User: The target is a DUF473 domain-containing protein from Methanocella.

Target sequence: MRLVALTGLSRDALNELSRRRVRTFEFHSANNVLAFSELSAGDRVFLVDASPSDLAPGLCGCIATIKAFDTRMQHVFFSSPGQSEEVESMSARAQLSFYSLGKIKSIERVGLYEPIHVEVIEVTYCEAR

Starting nanobody, numbered sequentially: QVQLQESGGGLVQAGGSLRLSCAASGHRFGIIAMGWFRQAPGKEREFVGAIRNLFDPTSYADSVKDRFTISRDNAKNTVYLEMNNLKPEDTAVYYCAASRPDDSDPSDPSAYDYWGQGTQVTVSS

Co-folded model of the target and the binder:
Amino acid sequence: MRLVALTGLSRDALNELSRRRVRTFEFHSANNVLAFSELSAGDRVFLVDASPSDLAPGLCGCIATIKAFDTRMQHVFFSSPGQSEEVESMSARAQLSFYSLGKIKSIERVGLYEPIHVEVIEVTYCEAR
Amino acid sequence: QVQLQESGGGLVQAGGSLRLSCAASGHRFGIIAMGWFRQAPGKEREFVGAIRNLFDPTSYADSVKDRFTISRDNAKNTVYLEMNNLKPEDTAVYYCAASRPDDSDPSDPSAYDYWGQGTQVTVSS
């Protein structure tokens, strides 16, 4: 199945999702936040503990269903004597429901700050690395 | 449906070692953990340890920590309980269990949806 990948998650967070059935995640990286521009409630995503640069075929993670999400733009103001700056930052907050374990077959990378797509197969186990 | 079958139980002298096996078959997608429990006559079922299907983290009851080890052979769809330095108080029927996602504590038997038939372990003094 072809899924959007959400990357850089901790192993503890992935194990908690697989245990608890449902968990809320916050995302701050450009790849992850931009992924939500392609997603809707009911869509499936692939969650993995690797960074975008460390993604490779054979990596295991969680296949989850999006229950709900929202994205936010925040204005962060920095001041120094005689100056102020405004910087925009984006975040996404998503409620995810565990579906199954999956393994990456192939990775579709388009650019550094774009959504990442993966071809995933469902598996019964993810071995320790 | 998941079917679990334990094996490897028997009689062993105190201080001895034994390895139990739990073979899993059937539809195993969505199973997230395998647990070991034990029950001595007249007592409640007691948590021994568990292993998760995602990256193999393990947990153990305090009474067996450092003596018992859980491992897995994914090619054989089998989970093992290696028991070392066995004591008479380890005498029990040992059960393998499998869990789908659940909000319950993994040490709680109610967190497990599928159970094996059990295998007897007897530790003589």
């Amino acid at each position: 199945m072809r899924l959007v990948a959400l990357t850089g998650l901790s192993r503890d967070a992935l194990n908690e999702l697989s245990r608890r059935r449902v968990r809320t995640f916050e995302f701050h990286s450009a790849n992850n936040v931009l992924a939500f521009s392609e997603l809707s409630a009911g869509d499936r995503v692939f969650l993995v503990d690797a960074s975008p640069s460390d993604l490779a075929p054979g990596l295991c993670g969680c296949i989850a269903t999006i229950k709900a999400f929202d994205t936010r733009m925040q204005h962060v103001f920095f001041s120094s004597p005689g100056q102020s700056e405004e910087v925009e930052s984006m975040s996404a907050r998503a409620q995810l429901s565990f579906y199954s374990l999956g393994k990456i077959k192939s990775i579709e990378r388009v650019g550094l700050y774009e959504p990442i797509h993966v071809e995933v197969i469902e598996v019964t186990y993810c071995e320790a690395r | 449906q998941v079917q679990l079958q334990e094996s490897g139980g028997g009689l062993v002298q105190a201080g001895g070692s034994l390895r139990l096996s739990c073979a899993a078959s059937g539809h195993r997608f969505g199973i997230i953990a395998m647990g070991w429990f034990r029950q001595a006559p007249g007592k409640e079922r007691e948590f021994v340890g568990a292993i998760r299907n995602l990256f193999d983290p393990t947990s153990y009851a305090d009474s067996v920590k450092d003596r018992f080890t859980i491992s897995r052979d994914n090619a054989k769809n089998t989970v093992y309980l290696e028991m070392n330095n066995l004591k008479p108080e380890d005498t029990a029927v040992y059960y393998c269990a499998a869990s789908r996602p659940d909000d319950s504590d993994p040490s709680d038997p109610s967190a497990y949806d599928y159970w094996g038939q059990g295998t007897q372990v007897t530790v003589s003094s």

Reply: All structures and binding outcomes here are computational predictions, and none has been measured.

User: The first variant makes Phe29Tyr and Pro57Gly in the binder. Phe29, in CDR1, rests on target Glu122, Val123 and Thr124, while Pro57, in CDR2, grazes target Asn15. What happens?

Reply: Predicted affinity increases, and this becomes the parent sequence. Tyr29 keeps the same partners and Gly57 has no lasting contact. Binder Arg52 and Phe55 stop packing against target Arg19 and Cys126, respectively. These contacts don't explain the gain.

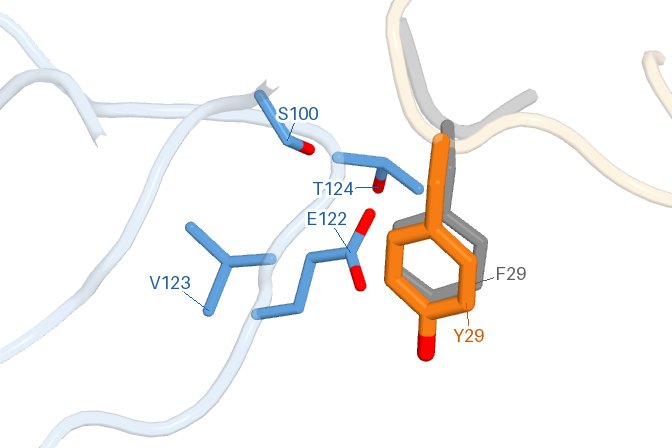
Phe29Tyr beside target Ser100 and Glu122 to Thr124, with the old side chain gray, the new one orange and target residues blue. Here and below, any dashes link polar atoms that lie close in one sampled model; the text follows the consensus of the predictions, so the two can differ.

User: What about Ile32Val, Phe55Ser and Asp56Ser? Ile32 contacts target Ser18 and Phe98. Phe55 lies against target Arg11 and Leu14 and shares a backbone hydrogen bond with Cys126. Asp56 touches target Glu127 and hydrogen-bonds to the Ala128 backbone.

Reply: Predicted affinity decreases sharply, so the parent sequence stays. No reliable binding mode emerges. Shrinking two hydrophobic side chains probably removes packing against the target's helix, though losing the aspartate may also matter.

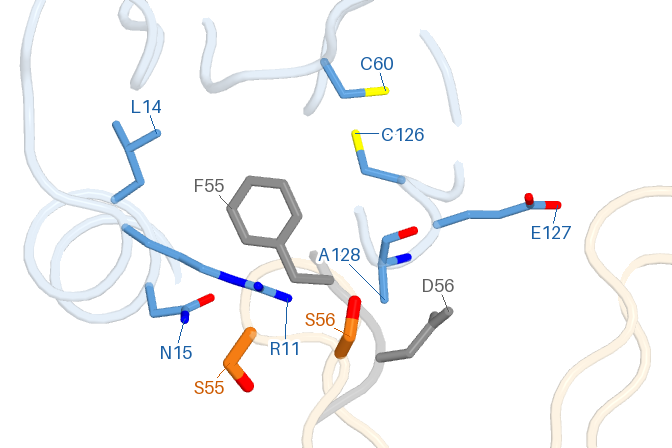
Phe55Ser and Asp56Ser overlaid on the parent pose, near target Arg11, Leu14 and Cys126 to Ala128.

User: Next come Arg28Tyr, Ile31Ser and Leu54Gly. Arg28 leans on target Thr124, which Ile31 only brushes. Leu54 nestles among target Leu14, Asn15, Leu101 and Cys126.

Reply: There is a large decrease in predicted affinity, and the binder cannot be placed with confidence. Leu54 bridges helix, strand and loop residues of the target, so glycine probably leaves a hydrophobic gap, although its effect isn't isolated.

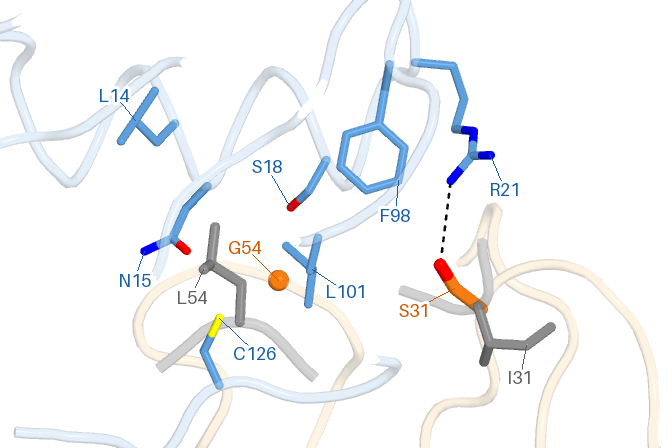
Leu54Gly and Ile31Ser with target Leu14, Asn15, Phe98, Leu101 and Cys126.

User: And Leu54Lys, at that same site, with Ser104Asn? Ser104, in CDR3, just reaches target Arg19.

Reply: Predicted affinity decreases greatly, with no dependable model of the complex. Lysine would bring a charge between the target's leucines, where shedding water is likely costly.

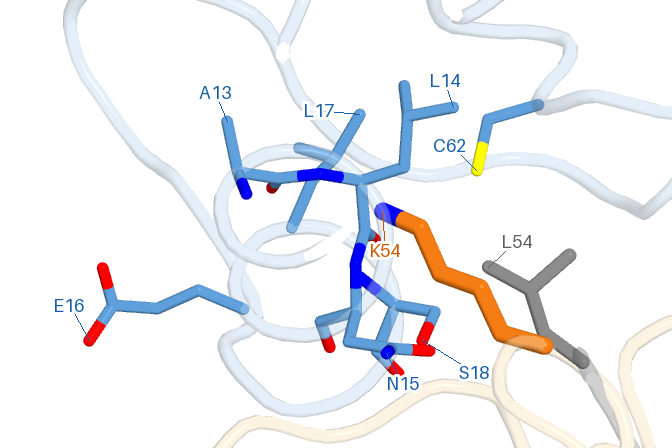
Leu54Lys overlaid on the parent pose, near target Leu14, Asn15, Ser18 and Cys62.

User: How do Gly30Asp and Leu54Ala fare? The Gly30 backbone hydrogen-bonds to target Ser100, and Leu54 sits between target Leu14 and Leu101.

Reply: They decrease predicted affinity steeply and leave the pose uncertain. Alanine is nonpolar but may be too short to fill the site, and aspartate could crowd the backbone bond at position 30.

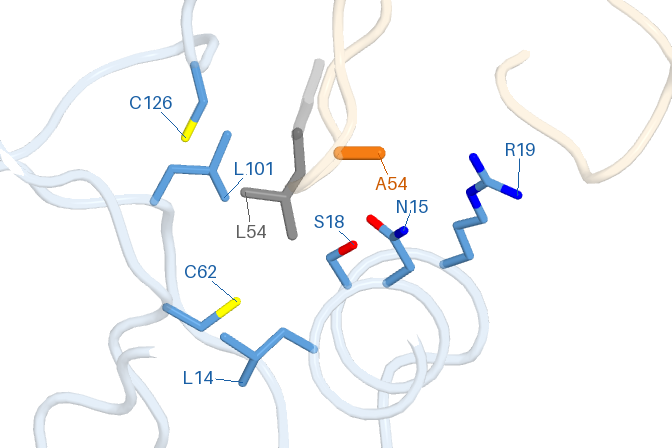
Leu54Ala among target Leu14, Asn15, Leu101 and Cys126.

User: What about Arg28Leu with Asp56Gly? Arg28 contacts target Thr124, while Asp56 touches target Glu127 and bonds to the Ala128 backbone.

Reply: Predicted affinity increases, and both substitutions join the parent sequence. Leu28 still rests on target Thr124, while Gly56 gives up the hydrogen bond and only skims target Tyr125 and Cys126. Leucine may suit threonine's methyl group, or glycine may ease the CDR2 turn, but neither can be credited alone.

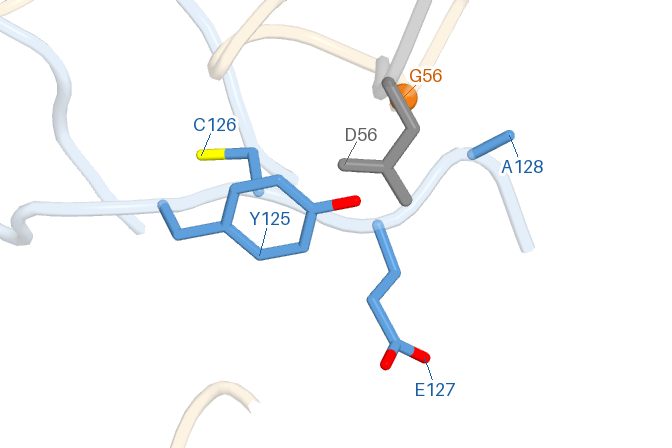
Asp56Gly beside target Tyr125 to Ala128.

User: Now take Leu28Ser, Leu54Phe and Pro101Asp. Leu28 touches target Thr124, and Leu54 now contacts target Leu14, Gly61, Leu101 and Cys126. Pro101 lies against target Ser18, Arg21 and Phe98, its backbone bonding to Arg21.

Reply: Predicted affinity decreases substantially, and no trustworthy pose remains. Phenylalanine may be too bulky for the leucine's site, while the other substitutions put polar groups where nonpolar ones pack.

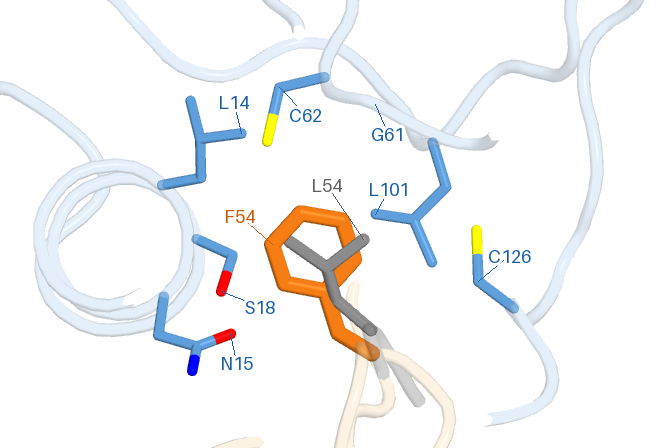
Leu54Phe among target Leu14, Gly61, Leu101 and Cys126.

User: What do Arg52Pro and Gly56Ala do? Arg52 rests against target Asn15, and Gly56 skims target Tyr125 and Cys126.

Reply: The result is a large decrease in predicted affinity, with the binder's placement unresolved. Proline restricts the backbone and removes an amide hydrogen, so it plausibly distorts the CDR2 stretch that pairs with the target.

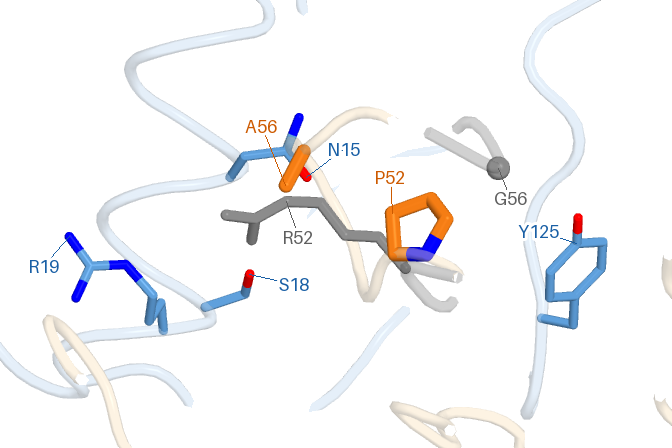
Arg52Pro and Gly56Ala overlaid on the parent pose, near target Asn15, Arg19 and Tyr125.

User: And Ile51Glu with Gly56Arg? Both old residues lightly touch target Tyr125, and Gly56 also brushes target Cys126.

Reply: Predicted affinity decreases markedly, without a credible pose. Such faint contacts don't account for that. Position 51 usually faces into a nanobody's fold, so a charge there might unsettle CDR2.

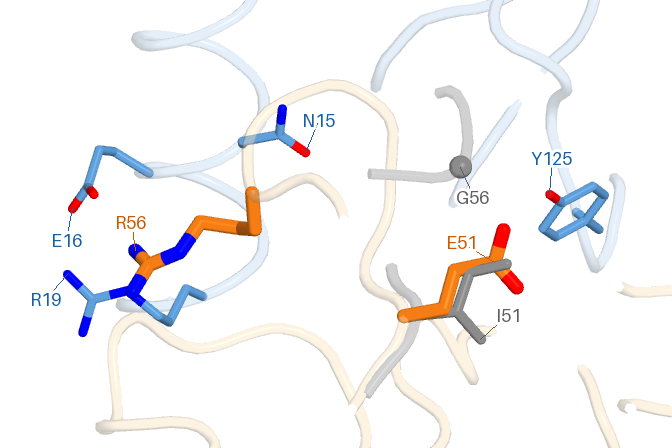
Gly56Arg and Ile51Glu overlaid on the parent pose, near target Asn15, Glu16, Arg19 and Tyr125.

User: Suppose Tyr29Leu accompanies Leu54Phe. Tyr29 covers target Glu122 to Thr124, and Leu54 meets target Leu14, Gly61, Leu101 and Cys126.

Reply: Predicted affinity decreases sharply, and the complex is poorly defined. Both variants carrying Phe54 fare badly, which suggests that shape matters here as well as hydrophobicity. Losing the ring at position 29 could also contribute.

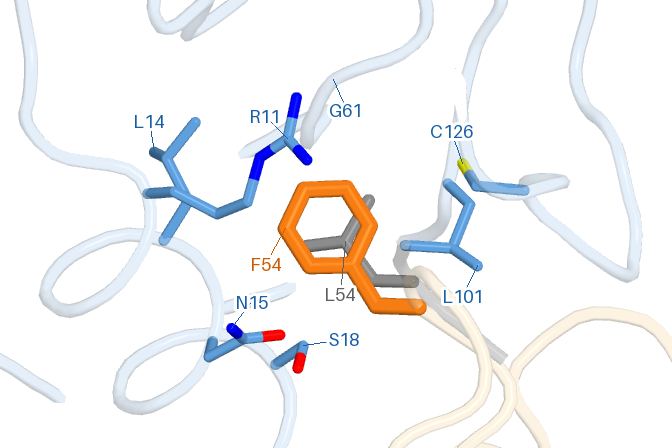
Leu54Phe with target Arg11, Leu14, Gly61, Leu101 and Cys126.

User: What about Asn53Ile and Gly56Val? Asn53 hydrogen-bonds through its side chain to the target's Thr124 backbone, lies against Tyr125 and pairs backbones with Cys126. Gly56 grazes those last two.

Reply: A steep decrease in predicted affinity follows, with no settled binding mode. Isoleucine cannot supply asparagine's side-chain hydrogen bond, and two beta-branched residues may strain the loop.

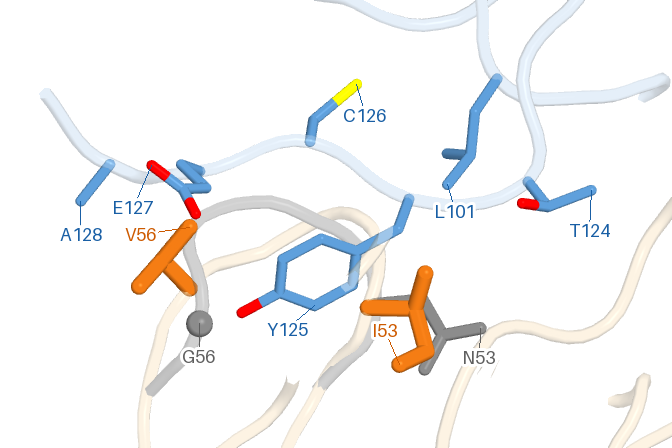
Asn53Ile and Gly56Val overlaid on the parent pose, near target Thr124 to Ala128.

User: Next are Ile31Leu, Gly56Asp and Asp103Glu. Ile31 brushes target Leu101 and Thr124, Gly56 skims target Tyr125 and Cys126, and Asp103 forms a salt bridge with target Arg20.

Reply: Predicted affinity increases, and all three enter the parent sequence. Leu31 keeps the same light contacts, and Asp56 regains its bond to the target's Ala128 backbone. Glu103 lies against target Arg20 without the salt bridge, while its backbone bonds to target Arg19. Binder framework residue Asn77 also gains a hydrogen bond to target Tyr125. The added bonds may explain the gain, which also hints that the earlier one did not depend on Gly56.

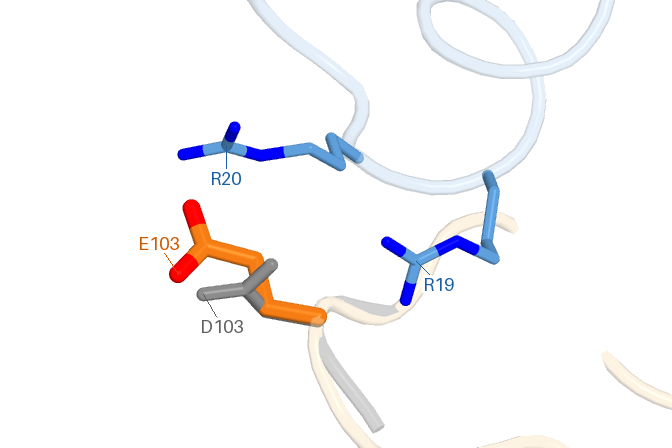
Asp103Glu beside target Arg19 and Arg20.

User: How about Asn53Phe, Asp56Arg and Pro101Glu? Asn53 engages target Thr124 to Cys126, Asp56 bonds to target Ala128, and Pro101 contacts target Ser18, Arg21 and Phe98.

Reply: Together they decrease predicted affinity greatly, and no reliable pose is found. Phenylalanine lacks asparagine's hydrogen-bonding amide, arginine reverses a charge, and glutamate replaces a rigid packing ring. Any of these could be responsible.

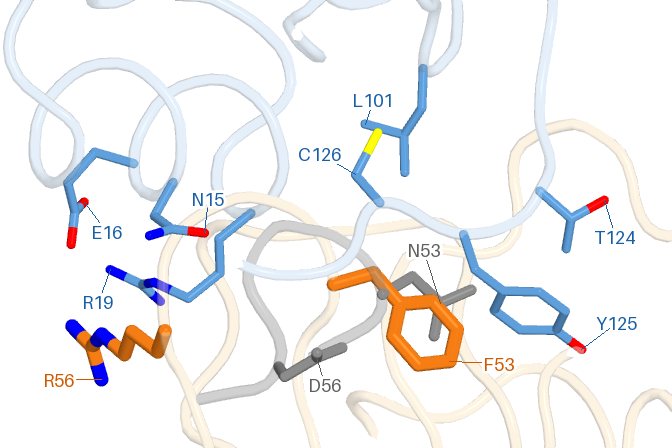
Asn53Phe and Asp56Arg overlaid on the parent pose, near target Asn15, Arg19 and Thr124 to Cys126.

User: And Gly30Asn with Asn53Arg? The Gly30 backbone bonds to target Ser100, and Asn53 runs along target Thr124 to Cys126.

Reply: Predicted affinity decreases by a wide margin, leaving the arrangement uncertain. Arginine can donate hydrogen bonds but is probably too long to reproduce asparagine's, and position 30 may lack room for a side chain.

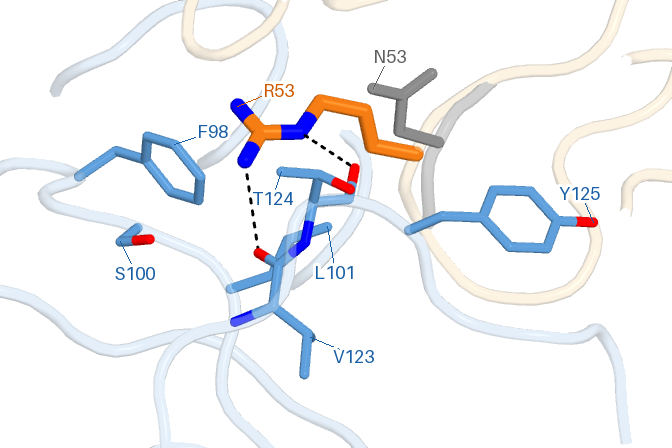
Asn53Arg near target Ser100, Leu101, Thr124 and Tyr125.

User: What happens with Tyr29Pro and Asp56Gly? Tyr29 covers target Glu122 to Thr124, and Asp56 bonds to the target's Ala128 backbone.

Reply: Predicted affinity decreases, so the parent sequence stands. Pro29 reaches only target Glu122, and Gly56 just brushes target Cys126. Binder Arg72 gains a hydrogen bond to the target's Cys126 backbone and a salt bridge with Glu127, apparently too little to compensate. Since Asp56Gly also appears in an improved variant, reduced packing at position 29 is the likelier cause.

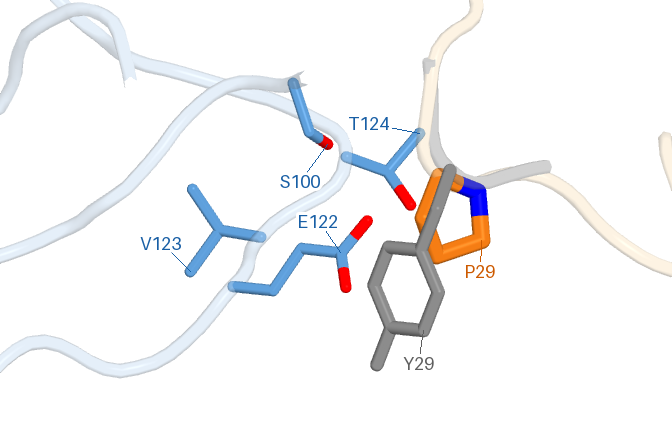
Tyr29Pro beside target Ser100 and Glu122 to Thr124.

User: What about Tyr29Ser with Asp102Leu? Tyr29 covers that same stretch, and Asp102 shares a backbone hydrogen bond with target Arg19.

Reply: Predicted affinity decreases strongly. Ser29 hydrogen-bonds to target Glu122 but loses the ring's packing, while Leu102 keeps the backbone bond. Binder Pro101 loses contact with target Ser18, binder Glu103 trades its bond to target Arg19 for a salt bridge with Arg20, and binder Arg52 comes close to the like-charged target Arg19. Both lost packing and the removal of an acid near these arginines may contribute.

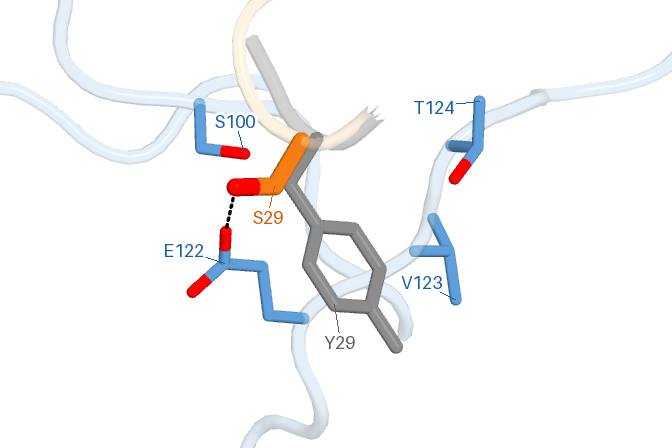
Tyr29Ser beside target Ser100 and Glu122 to Thr124.

User: Which design is best overall, and what does this target want from a binder?

Reply: The best carries Arg28Leu, Phe29Tyr, Ile31Leu, Pro57Gly and Asp103Glu, with a large increase in predicted affinity over the start and a confidently modelled interface.

Its sequence is: QVQLQESGGGLVQAGGSLRLSCAASGHLYGLIAMGWFRQAPGKEREFVGAIRNLFDGTSYADSVKDRFTISRDNAKNTVYLEMNNLKPEDTAVYYCAASRPDESDPSDPSAYDYWGQGTQVTVSS

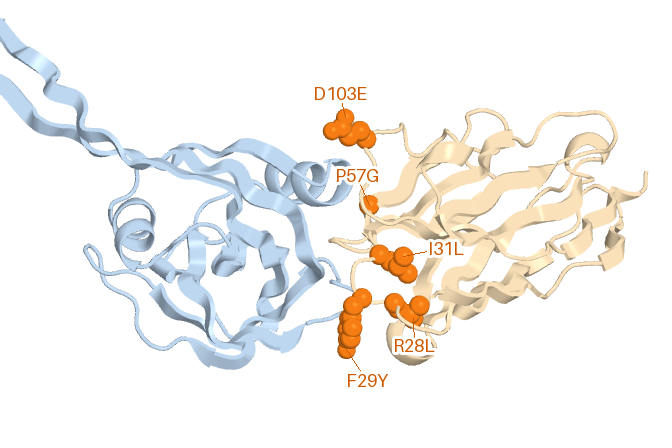
The whole final complex, with the target pale blue, the binder pale orange and side chains that differ from the start as orange spheres.

The predictions favor a CDR2 that pairs with the target's C-terminal backbone while packing against the neighboring helix. That means a short amide at binder position 53 for target Thr124, leucine at 54 between target Leu14 and Leu101, and phenylalanine at 55 against target Arg11 and Leu14. Position 56 accepts glycine or aspartate, the latter bonding to target Ala128.

In CDR1, they favor an aromatic ring at 29 over target Glu122 to Thr124, glycine at 30 by target Ser100, and isoleucine at 32 against target Ser18 and Phe98. In CDR3, they favor proline at 101 on that same patch, followed by acidic residues near target Arg19 and Arg20. The binder's framework residues Arg72, Asn74 and Asn77 support the interface around target Tyr125.

They disfavor shrinking, enlarging or charging binder Leu54, replacing Asn53 or Gly30, removing the ring at 29, and introducing proline at 52 or acids at 51 or 101. Every variant combines substitutions, so these preferences are inferences, best supported at positions 54, 53 and 29.